# Substitutions in a minibinder against a bacterial cytochrome c

The target was cytochrome c from a candidate division NC10 bacterium.

Target sequence: MSHAFAVRIGRPALAALVLTLGLGTWPSGVVAQAQAPWVAPESEKAKKNPTPSDKKTVEQGEKVAKINCVSCHGSKGKGDGPAAVALNPKPADWTSKRVQDMSDGEIFWKMTTGRGAMPAWRHLPENDRWAIVRYIRTLAGK

Starting binder sequence: MSEEIEELYRKIREAIREGDPEKKREETRKLRKLLREYLGDEPAVEVFFRILRRAARQGNKFRL

Predicted structure:
Amino acid sequence: MSHAFAVRIGRPALAALVLTLGLGTWPSGVVAQAQAPWVAPESEKAKKNPTPSDKKTVEQGEKVAKINCVSCHGSKGKGDGPAAVALNPKPADWTSKRVQDMSDGEIFWKMTTGRGAMPAWRHLPENDRWAIVRYIRTLAGK
Amino acid sequence: MSEEIEELYRKIREAIREGDPEKKREETRKLRKLLREYLGDEPAVEVFFRILRRAARQGNKFRL
Repeated sequence: MSHAFAVRIGRPALAALVLTLGLGTWPSGVVAQAQAPWVAPESEKAKKNPTPSDKKTVEQGEKVAKINCVSCHGSKGKGDGPAAVALNPKPADWTSKRVQDMSDGEIFWKMTTGRGAMPAWRHLPENDRWAIVRYIRTLAGK
Repeated sequence: MSEEIEELYRKIREAIREGDPEKKREETRKLRKLLREYLGDEPAVEVFFRILRRAARQGNKFRL
């Protein structure tokens, strides 16, 4: 009882103890998510892009991507933006078959949730995120 | 452009390693200027640095 004050002084140790309570093992050896593939849930893959498939929407998507995405993905979406040299793994190549074979819902989900060096973009308006998917489709095989 | 960016990153890391804040500032200023020319948009330059800072906090380093 007389050392409860000293226990509070050792708050870094208590914080470490709280961190090591191990429930869920959140700093666990799998925290890097290296074991979990970056694959959208089936319900997210099934989502359909609600934006029109038209030039205006593509132009909006390109505009938003220029500000938010090009620094990593490059002005042509090839994963070669100026930040790419500092990133591992490299940013995805939007022109590739691998990306183009993803559903609109999966691309949207990945952009929304982020992983590793790819930030979560949930703060962008939902229609802007969908419009970026429209823009990405125009880059197939380019 | 990729080679120029890599050289600037190398110099910035060197300045940090050597404890040379003046060199760090100078090379960072050169990087910012190059990014403005490439991205053409100041908000995009800010996104670049935000992503790099985030990656550094996660241990995703330049020469990883």

All structures and effects on binding described here were computed, and none was tested experimentally.

1. With L39Y, A44P and F48R in place, the binder was predicted to bind much worse than the starting design. Its L39, on helix 2, had packed against target V70 and S71. On helix 3, A44 had met target I67, and F48 had covered target S71, P82 and A83. The variant could not be placed reliably. Proline may have strained the helix, or arginine brought charge into a largely nonpolar contact.

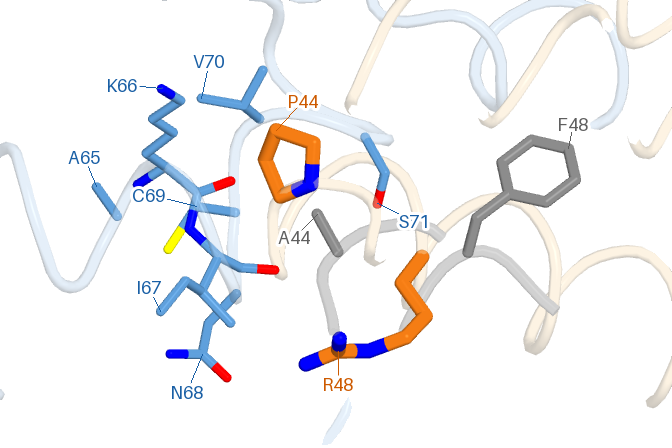
F48R and A44P near target I67, V70 and S71, with the variant overlaid on the earlier pose, old side chains gray, new ones orange and target residues blue. In every panel, a dashed line is a polar contact in that particular model; the discussion ignores those that don't recur across predictions.

2. L39F and R50H together were expected to weaken binding. The larger F39 kept the leucine's contacts with target V70 and S71 and also reached P82. On helix 3, R50 had grazed target W121 and H123, whereas the shorter histidine made no lasting contact. The added packing did not yield a better design, although either substitution could have caused the loss.

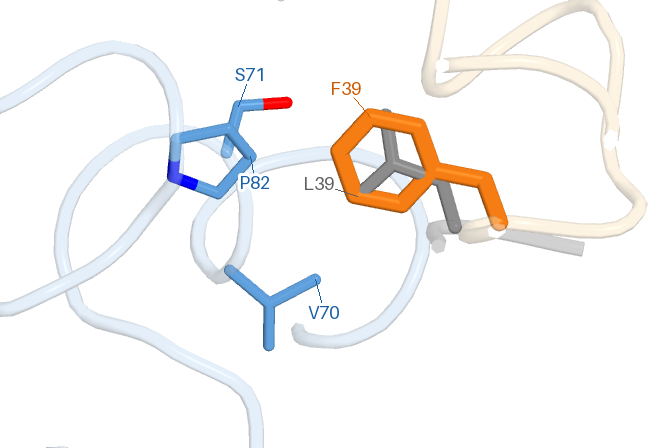
L39F beside target V70, S71 and P82.

3. In the computational screen, I5Y, A44L and F48I were predicted to weaken binding greatly. I5, on helix 1, had rested against target P82 and V85, and the other two positions had faced target I67 and the patch around P82. No dependable model of the complex emerged. All the new side chains were largely hydrophobic, which suggested that shape mattered as well as nonpolar character.

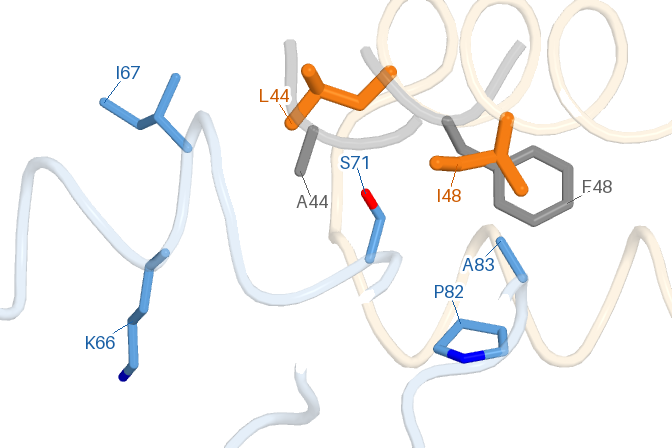
F48I and A44L with target I67, S71, P82 and A83.

4. Once M1G, S2T and N60H were made, the modeled interaction was undermined. Glycine gave up the packing of the binder's first residue on target P82, and position 2 traded a faint contact with target V85 for one with D80. In the binder's C-terminal loop, H60 lay against target G116 and A117, replacing the asparagine's hydrogen bond to the backbone of target N88. The lost contacts may have outweighed the new ones.

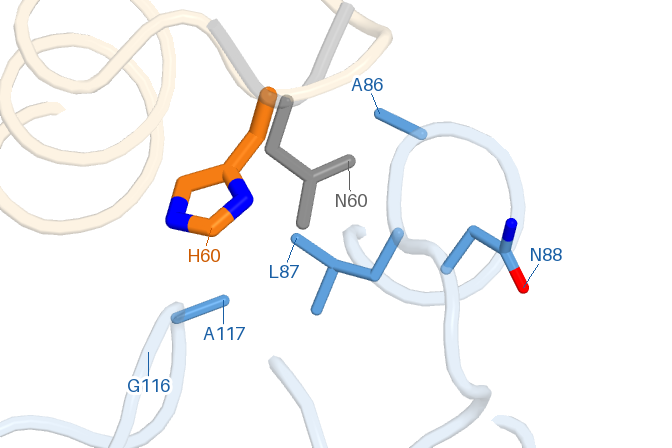
N60H among target N88, G116 and A117.

5. The P43K variant looked, by prediction, like a better binder than the starting design, and it became the running best. Both proline and lysine only brushed target I67, so direct contact did not explain the gain. Elsewhere, binder Y38 acquired a hydrogen bond to the backbone of target S75. Removing the rigid proline may have let helix 3 and its neighbors settle more favorably.

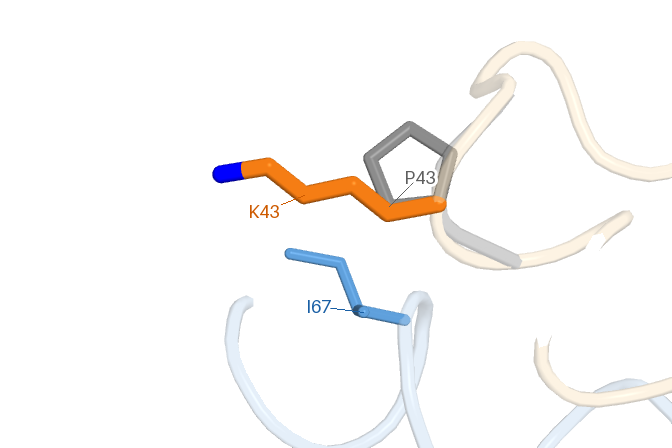
P43K next to target I67.

6. With S2Y and F62E in place, the binder was predicted to bind worse than the running best. Y2 packed along target D80, G81 and P82 and hydrogen-bonded to the D80 backbone, where serine had made no lasting contact. In the binder's tail, E62 lost the phenylalanine's packing on target A86. The binder also shifted: its I51 and R54 gained contacts, but L39 left target V70 and S71, and Y38 lost its hydrogen bond.

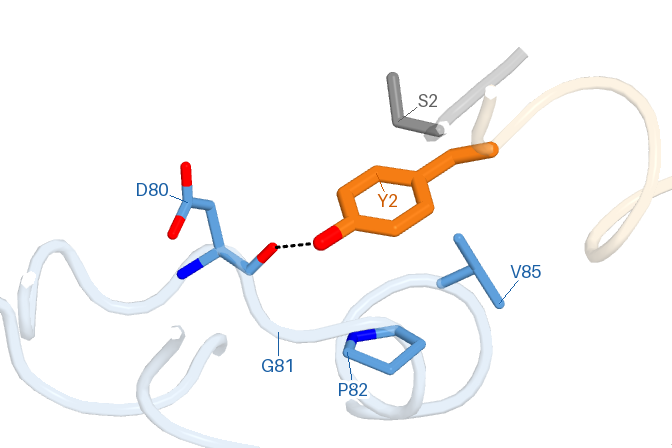
S2Y with target D80, G81, P82 and V85.

7. F48Y and F62I were expected to weaken binding severely. The two phenylalanines had packed on target S71, P82 and A83 and on target A86, respectively, and the variant's position on the target was uncertain. Tyrosine adds only a hydroxyl, but a snug, largely nonpolar site may have had no room for it. A contribution from F62I could not be excluded.

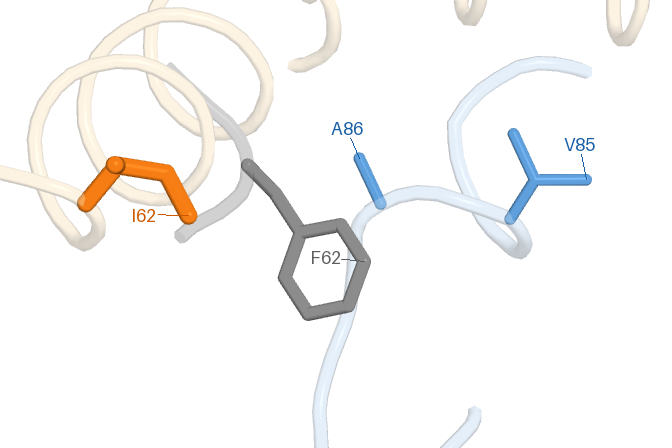
F62I near target V85 and A86, with the variant overlaid on the earlier pose.

8. In the screen, A44M and R54Y were predicted to weaken binding sharply, and no reliable complex was found. Methionine put a long side chain where the small A44 had met target I67. Farther along helix 3, R54 had hydrogen-bonded to the backbone of target G116 and packed on P119. Arginine's reach and multiple donors suit the exposed carbonyls of a loop, and tyrosine probably could not take over that role.

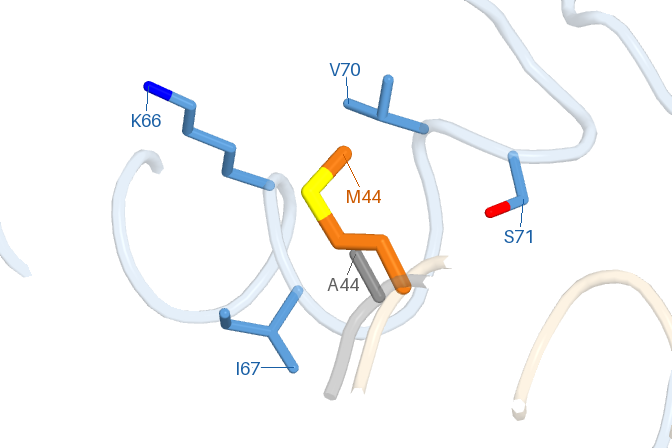
A44M facing target K66, I67, V70 and S71.

9. Once I51P and R54K were made, the predicted interaction was badly undermined. I51 had packed between target C72 and P119, next to the loop held by binder R54, and the variant found no convincing placement. Proline lacks the amide hydrogen needed in mid-helix and probably distorted helix 3. Lysine kept arginine's charge without its branched hydrogen-bonding group, but its separate effect was unknown.

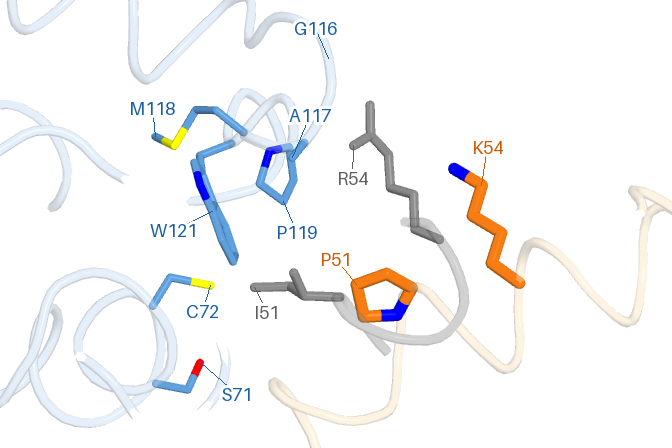
I51P and R54K with target C72, G116, A117 and P119.

10. The variant carrying L39I and I51V looked like a far worse binder than the running best in the models. I39 touched target P82 but abandoned V70 and S71. V51 kept target C72 and P119 and added L87 and A117. Contacts rearranged elsewhere too, with binder F48 leaving target S71 and Y9 leaving V85. Since position 51 remained well packed, isoleucine's different branching at 39 was the likelier cause.

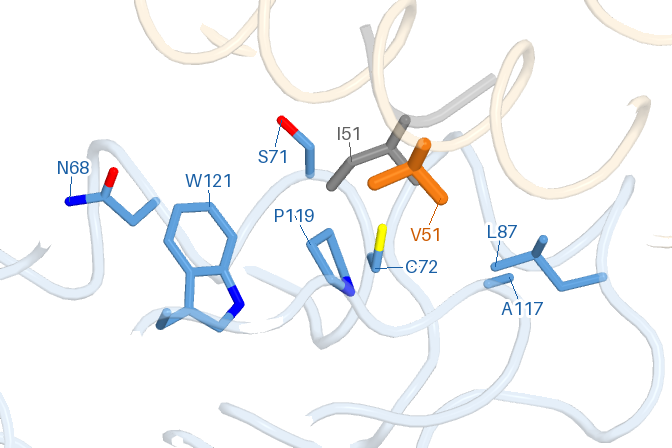
I51V among target C72, L87, A117 and P119.

11. With Y9I and Q58N in place, the binder was predicted to bind about as well as the running best, which was retained. On helix 1, I9 only skimmed target V85 and A86, where tyrosine had packed. On helix 3, the shorter N58 lost glutamine's hydrogen bond to the backbone of target G116. These contacts were either dispensable or offset by gains such as a hydrogen bond from the binder's A44 backbone to target S71.

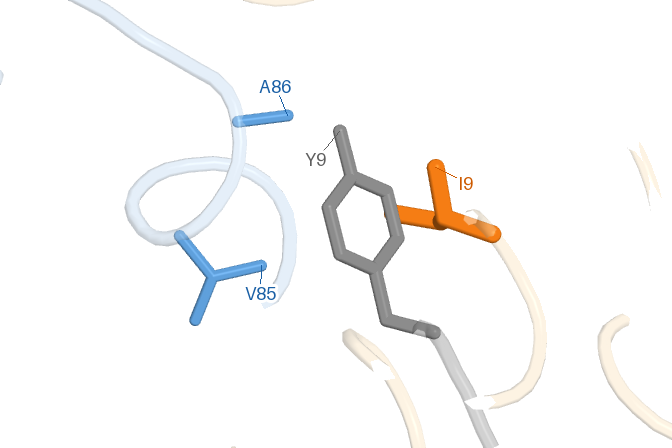
Y9I beside target V85 and A86.

12. Y9L, N60S and K61G together were expected to improve binding, and all three entered the running best. L9 made only light contact with target V85 and A86. In the tail, S60 and G61 grazed target N88 and A86, respectively, where their predecessors had held no lasting contact in the previous best. The gain may have come from the seating of helix 3: binder K43 now packed on target I67, I51 reached L87, and the A44 backbone hydrogen-bonded to S71. Binder L39 and F48 lost touch with target S71, and Y38 with S75.

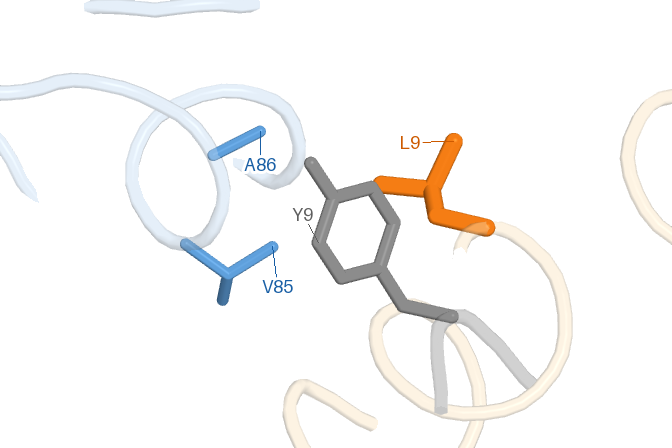
Y9L beside target V85 and A86.

13. In the screen, A44L alone was predicted to weaken binding drastically, leaving no trustworthy model of the complex. Alanine had packed on target I67 while its backbone hydrogen-bonded to target S71. Such a close approach probably left no space for leucine. This round isolated a substitution that could by itself have accounted for the result of round 3.

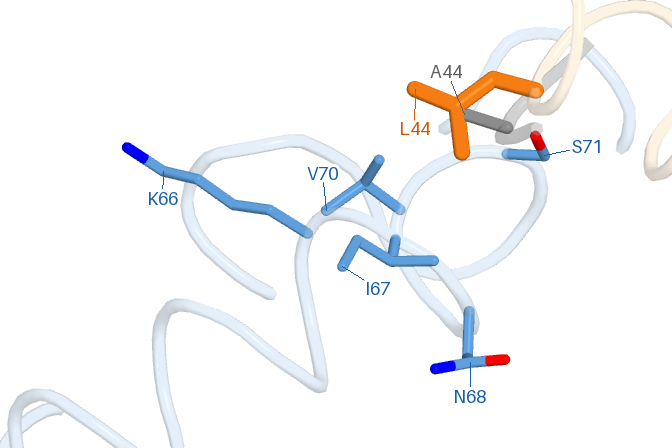
A44L against target K66, I67, N68, V70 and S71.

14. Once A44T, A55M and S60T were made, the computed interaction was greatly undermined. T44 still packed on target I67, but hydrogen-bonded to the K66 backbone in place of S71. M55, on helix 3, pressed on target A86, L87 and A117, where alanine had scarcely reached, and T60 lost the faint contact with target N88. Meanwhile, binder I51 left target L87 and L52 left A83 and A86, suggesting that added bulk had levered the helix out of place.

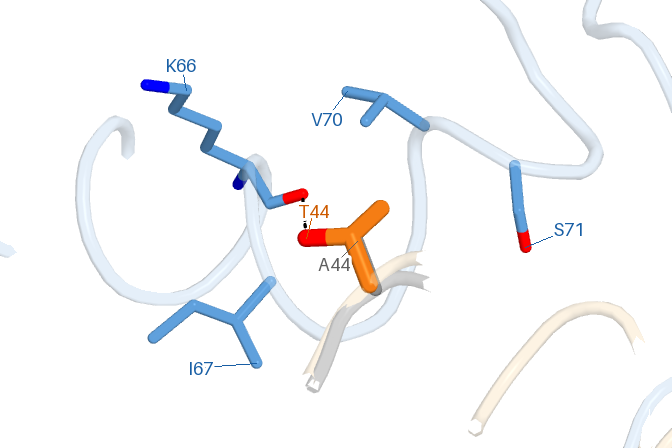
A44T with target K66, I67, V70 and S71.

15. The variant with I5F and F48M looked, computationally, like a much worse binder than the running best. I5 and F48 had both packed on target P82, with I5 also meeting V85 and F48 meeting A83. The new complex could not be modeled with confidence. Aromatic rings stack well on proline, and flexible methionine may have been a poor replacement at 48, although a crowded F5 was also possible.

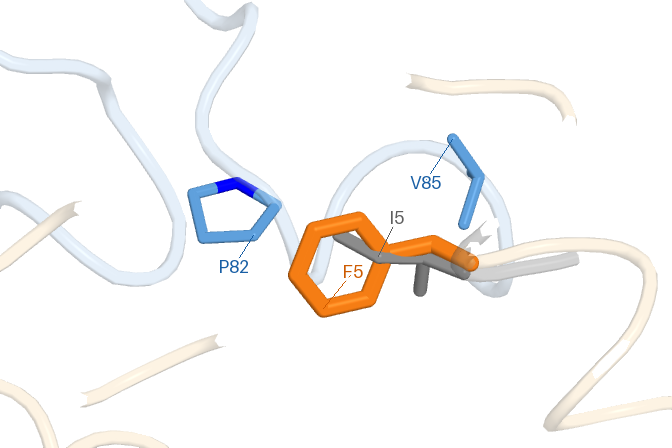
I5F near target P82 and V85, with the variant overlaid on the earlier pose.

16. With R50W in place, the binder was predicted to bind far worse. Arginine had lightly touched target W121, whereas tryptophan packed on target A83, A86 and L87 in a shifted complex. The binder's N-terminus gained hydrogen bonds to target D80, but K43 and A44 lost I67, and A44 lost its bond to S71. The large ring apparently favored another hydrophobic patch at the expense of the original fit.

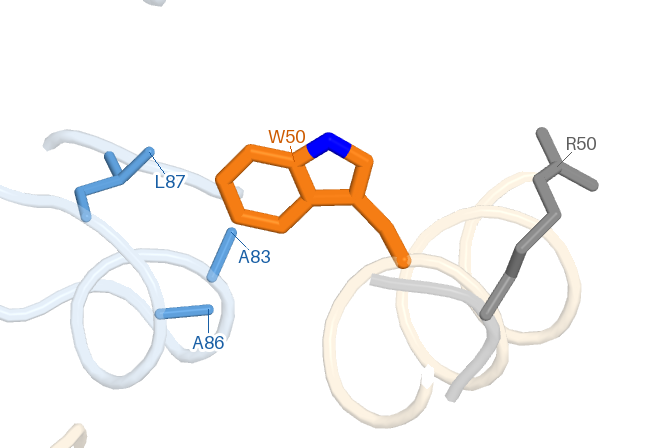
R50W with target A83, A86 and L87, with the previous binder overlaid on the new pose.

17. I51V and R63I together were expected to improve binding, and both were carried forward. V51 kept the isoleucine's contacts with target C72, L87 and P119 and added A117, while binder L39 and V47 came to pack on target S71. Neither residue at position 63 made lasting contact. The smaller valine may have let helix 3 sit closer, though it was not tested alone. Its presence here strengthened the suspicion that L39I had caused the loss in round 10.

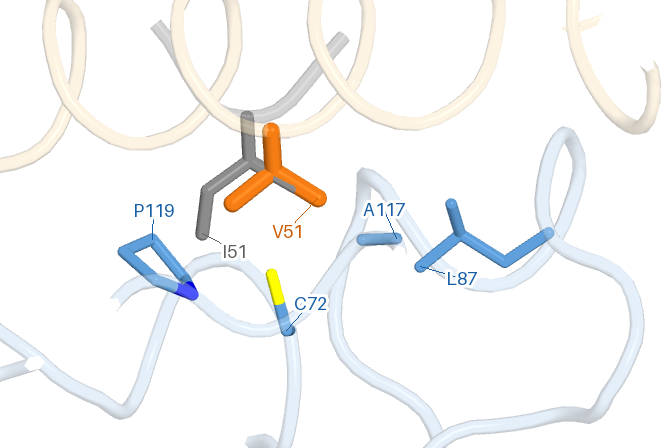
I51V among target C72, L87, A117 and P119.

18. In the screen, E26K, Q58L and F62E were predicted to leave binding roughly unchanged, and they were not adopted. Position 26, on helix 2, stayed clear of the target, and L58 packed on target G116 as glutamine had. Unlike the unengaged phenylalanine, E62 packed on target W38 and formed a salt bridge with target R98. Binder S60 and I63 also made backbone hydrogen bonds to target A117 and A92. The cost of ordering a flexible tail may have canceled these gains.

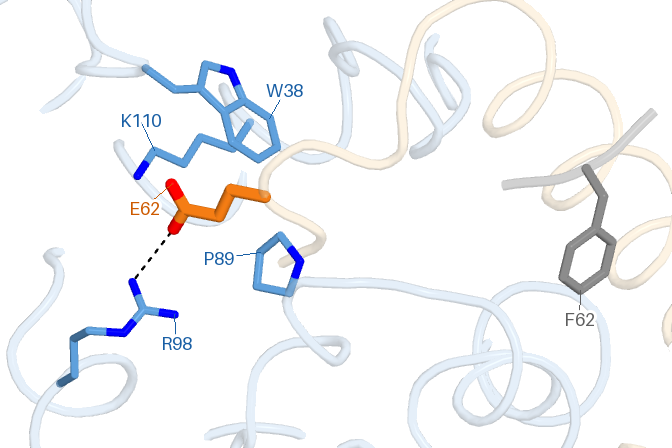
F62E with target W38, P89, R98 and K110, with the previous binder overlaid on the new pose.

The best design overall came from round 17. It carried Y9L, P43K, I51V, N60S, K61G and R63I, had a confidently modeled interface, and was predicted to bind far better than the starting design.

Final binder sequence: MSEEIEELLRKIREAIREGDPEKKREETRKLRKLLREYLGDEKAVEVFFRVLRRAARQGSGFIL

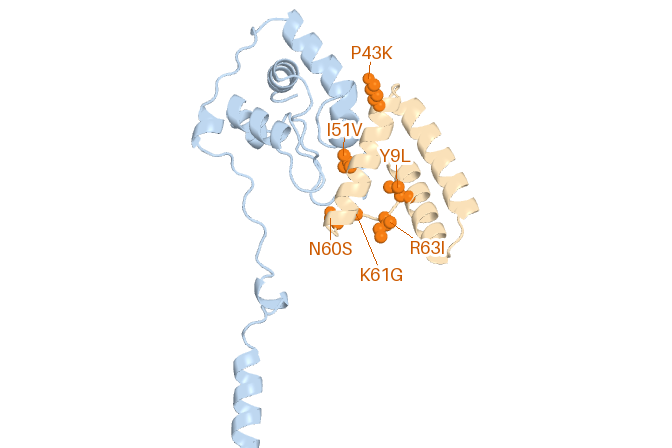
The whole final complex, with the target pale blue, the binder pale orange and the side chains that differ from the start as orange spheres.

For this target, the predictions favored a closely seated helix 3 with a small residue at binder position 44. Alanine fitted against target I67 and S71, and every variant that replaced it fared far worse. Lysine was preferred to proline at neighboring position 43. Binder V47 and V51 supplied compact hydrophobic packing, the former on target N68, S71 and W121 and the latter on C72, L87, A117 and P119.

The nonpolar target surface around P82, A83, V85 and A86 was covered by binder M1, I5, L35, L39, F48 and L52. The predictions favored keeping phenylalanine at 48, leucine at 39 and isoleucine at 5, although these were only ever replaced alongside other residues. With the same caveat, they favored arginine at 54, which in the final design hydrogen-bonded to the backbone of target G116, A117 and M118.

Binder positions 9 and 58 were more forgiving, and the tail accepted small residues at 60 and 61. The changes to avoid, by these predictions, were added bulk at 44, tryptophan at 50 and probably proline within helix 3. New contacts at the binder's ends brought no predicted advantage when they came with a displaced central interface.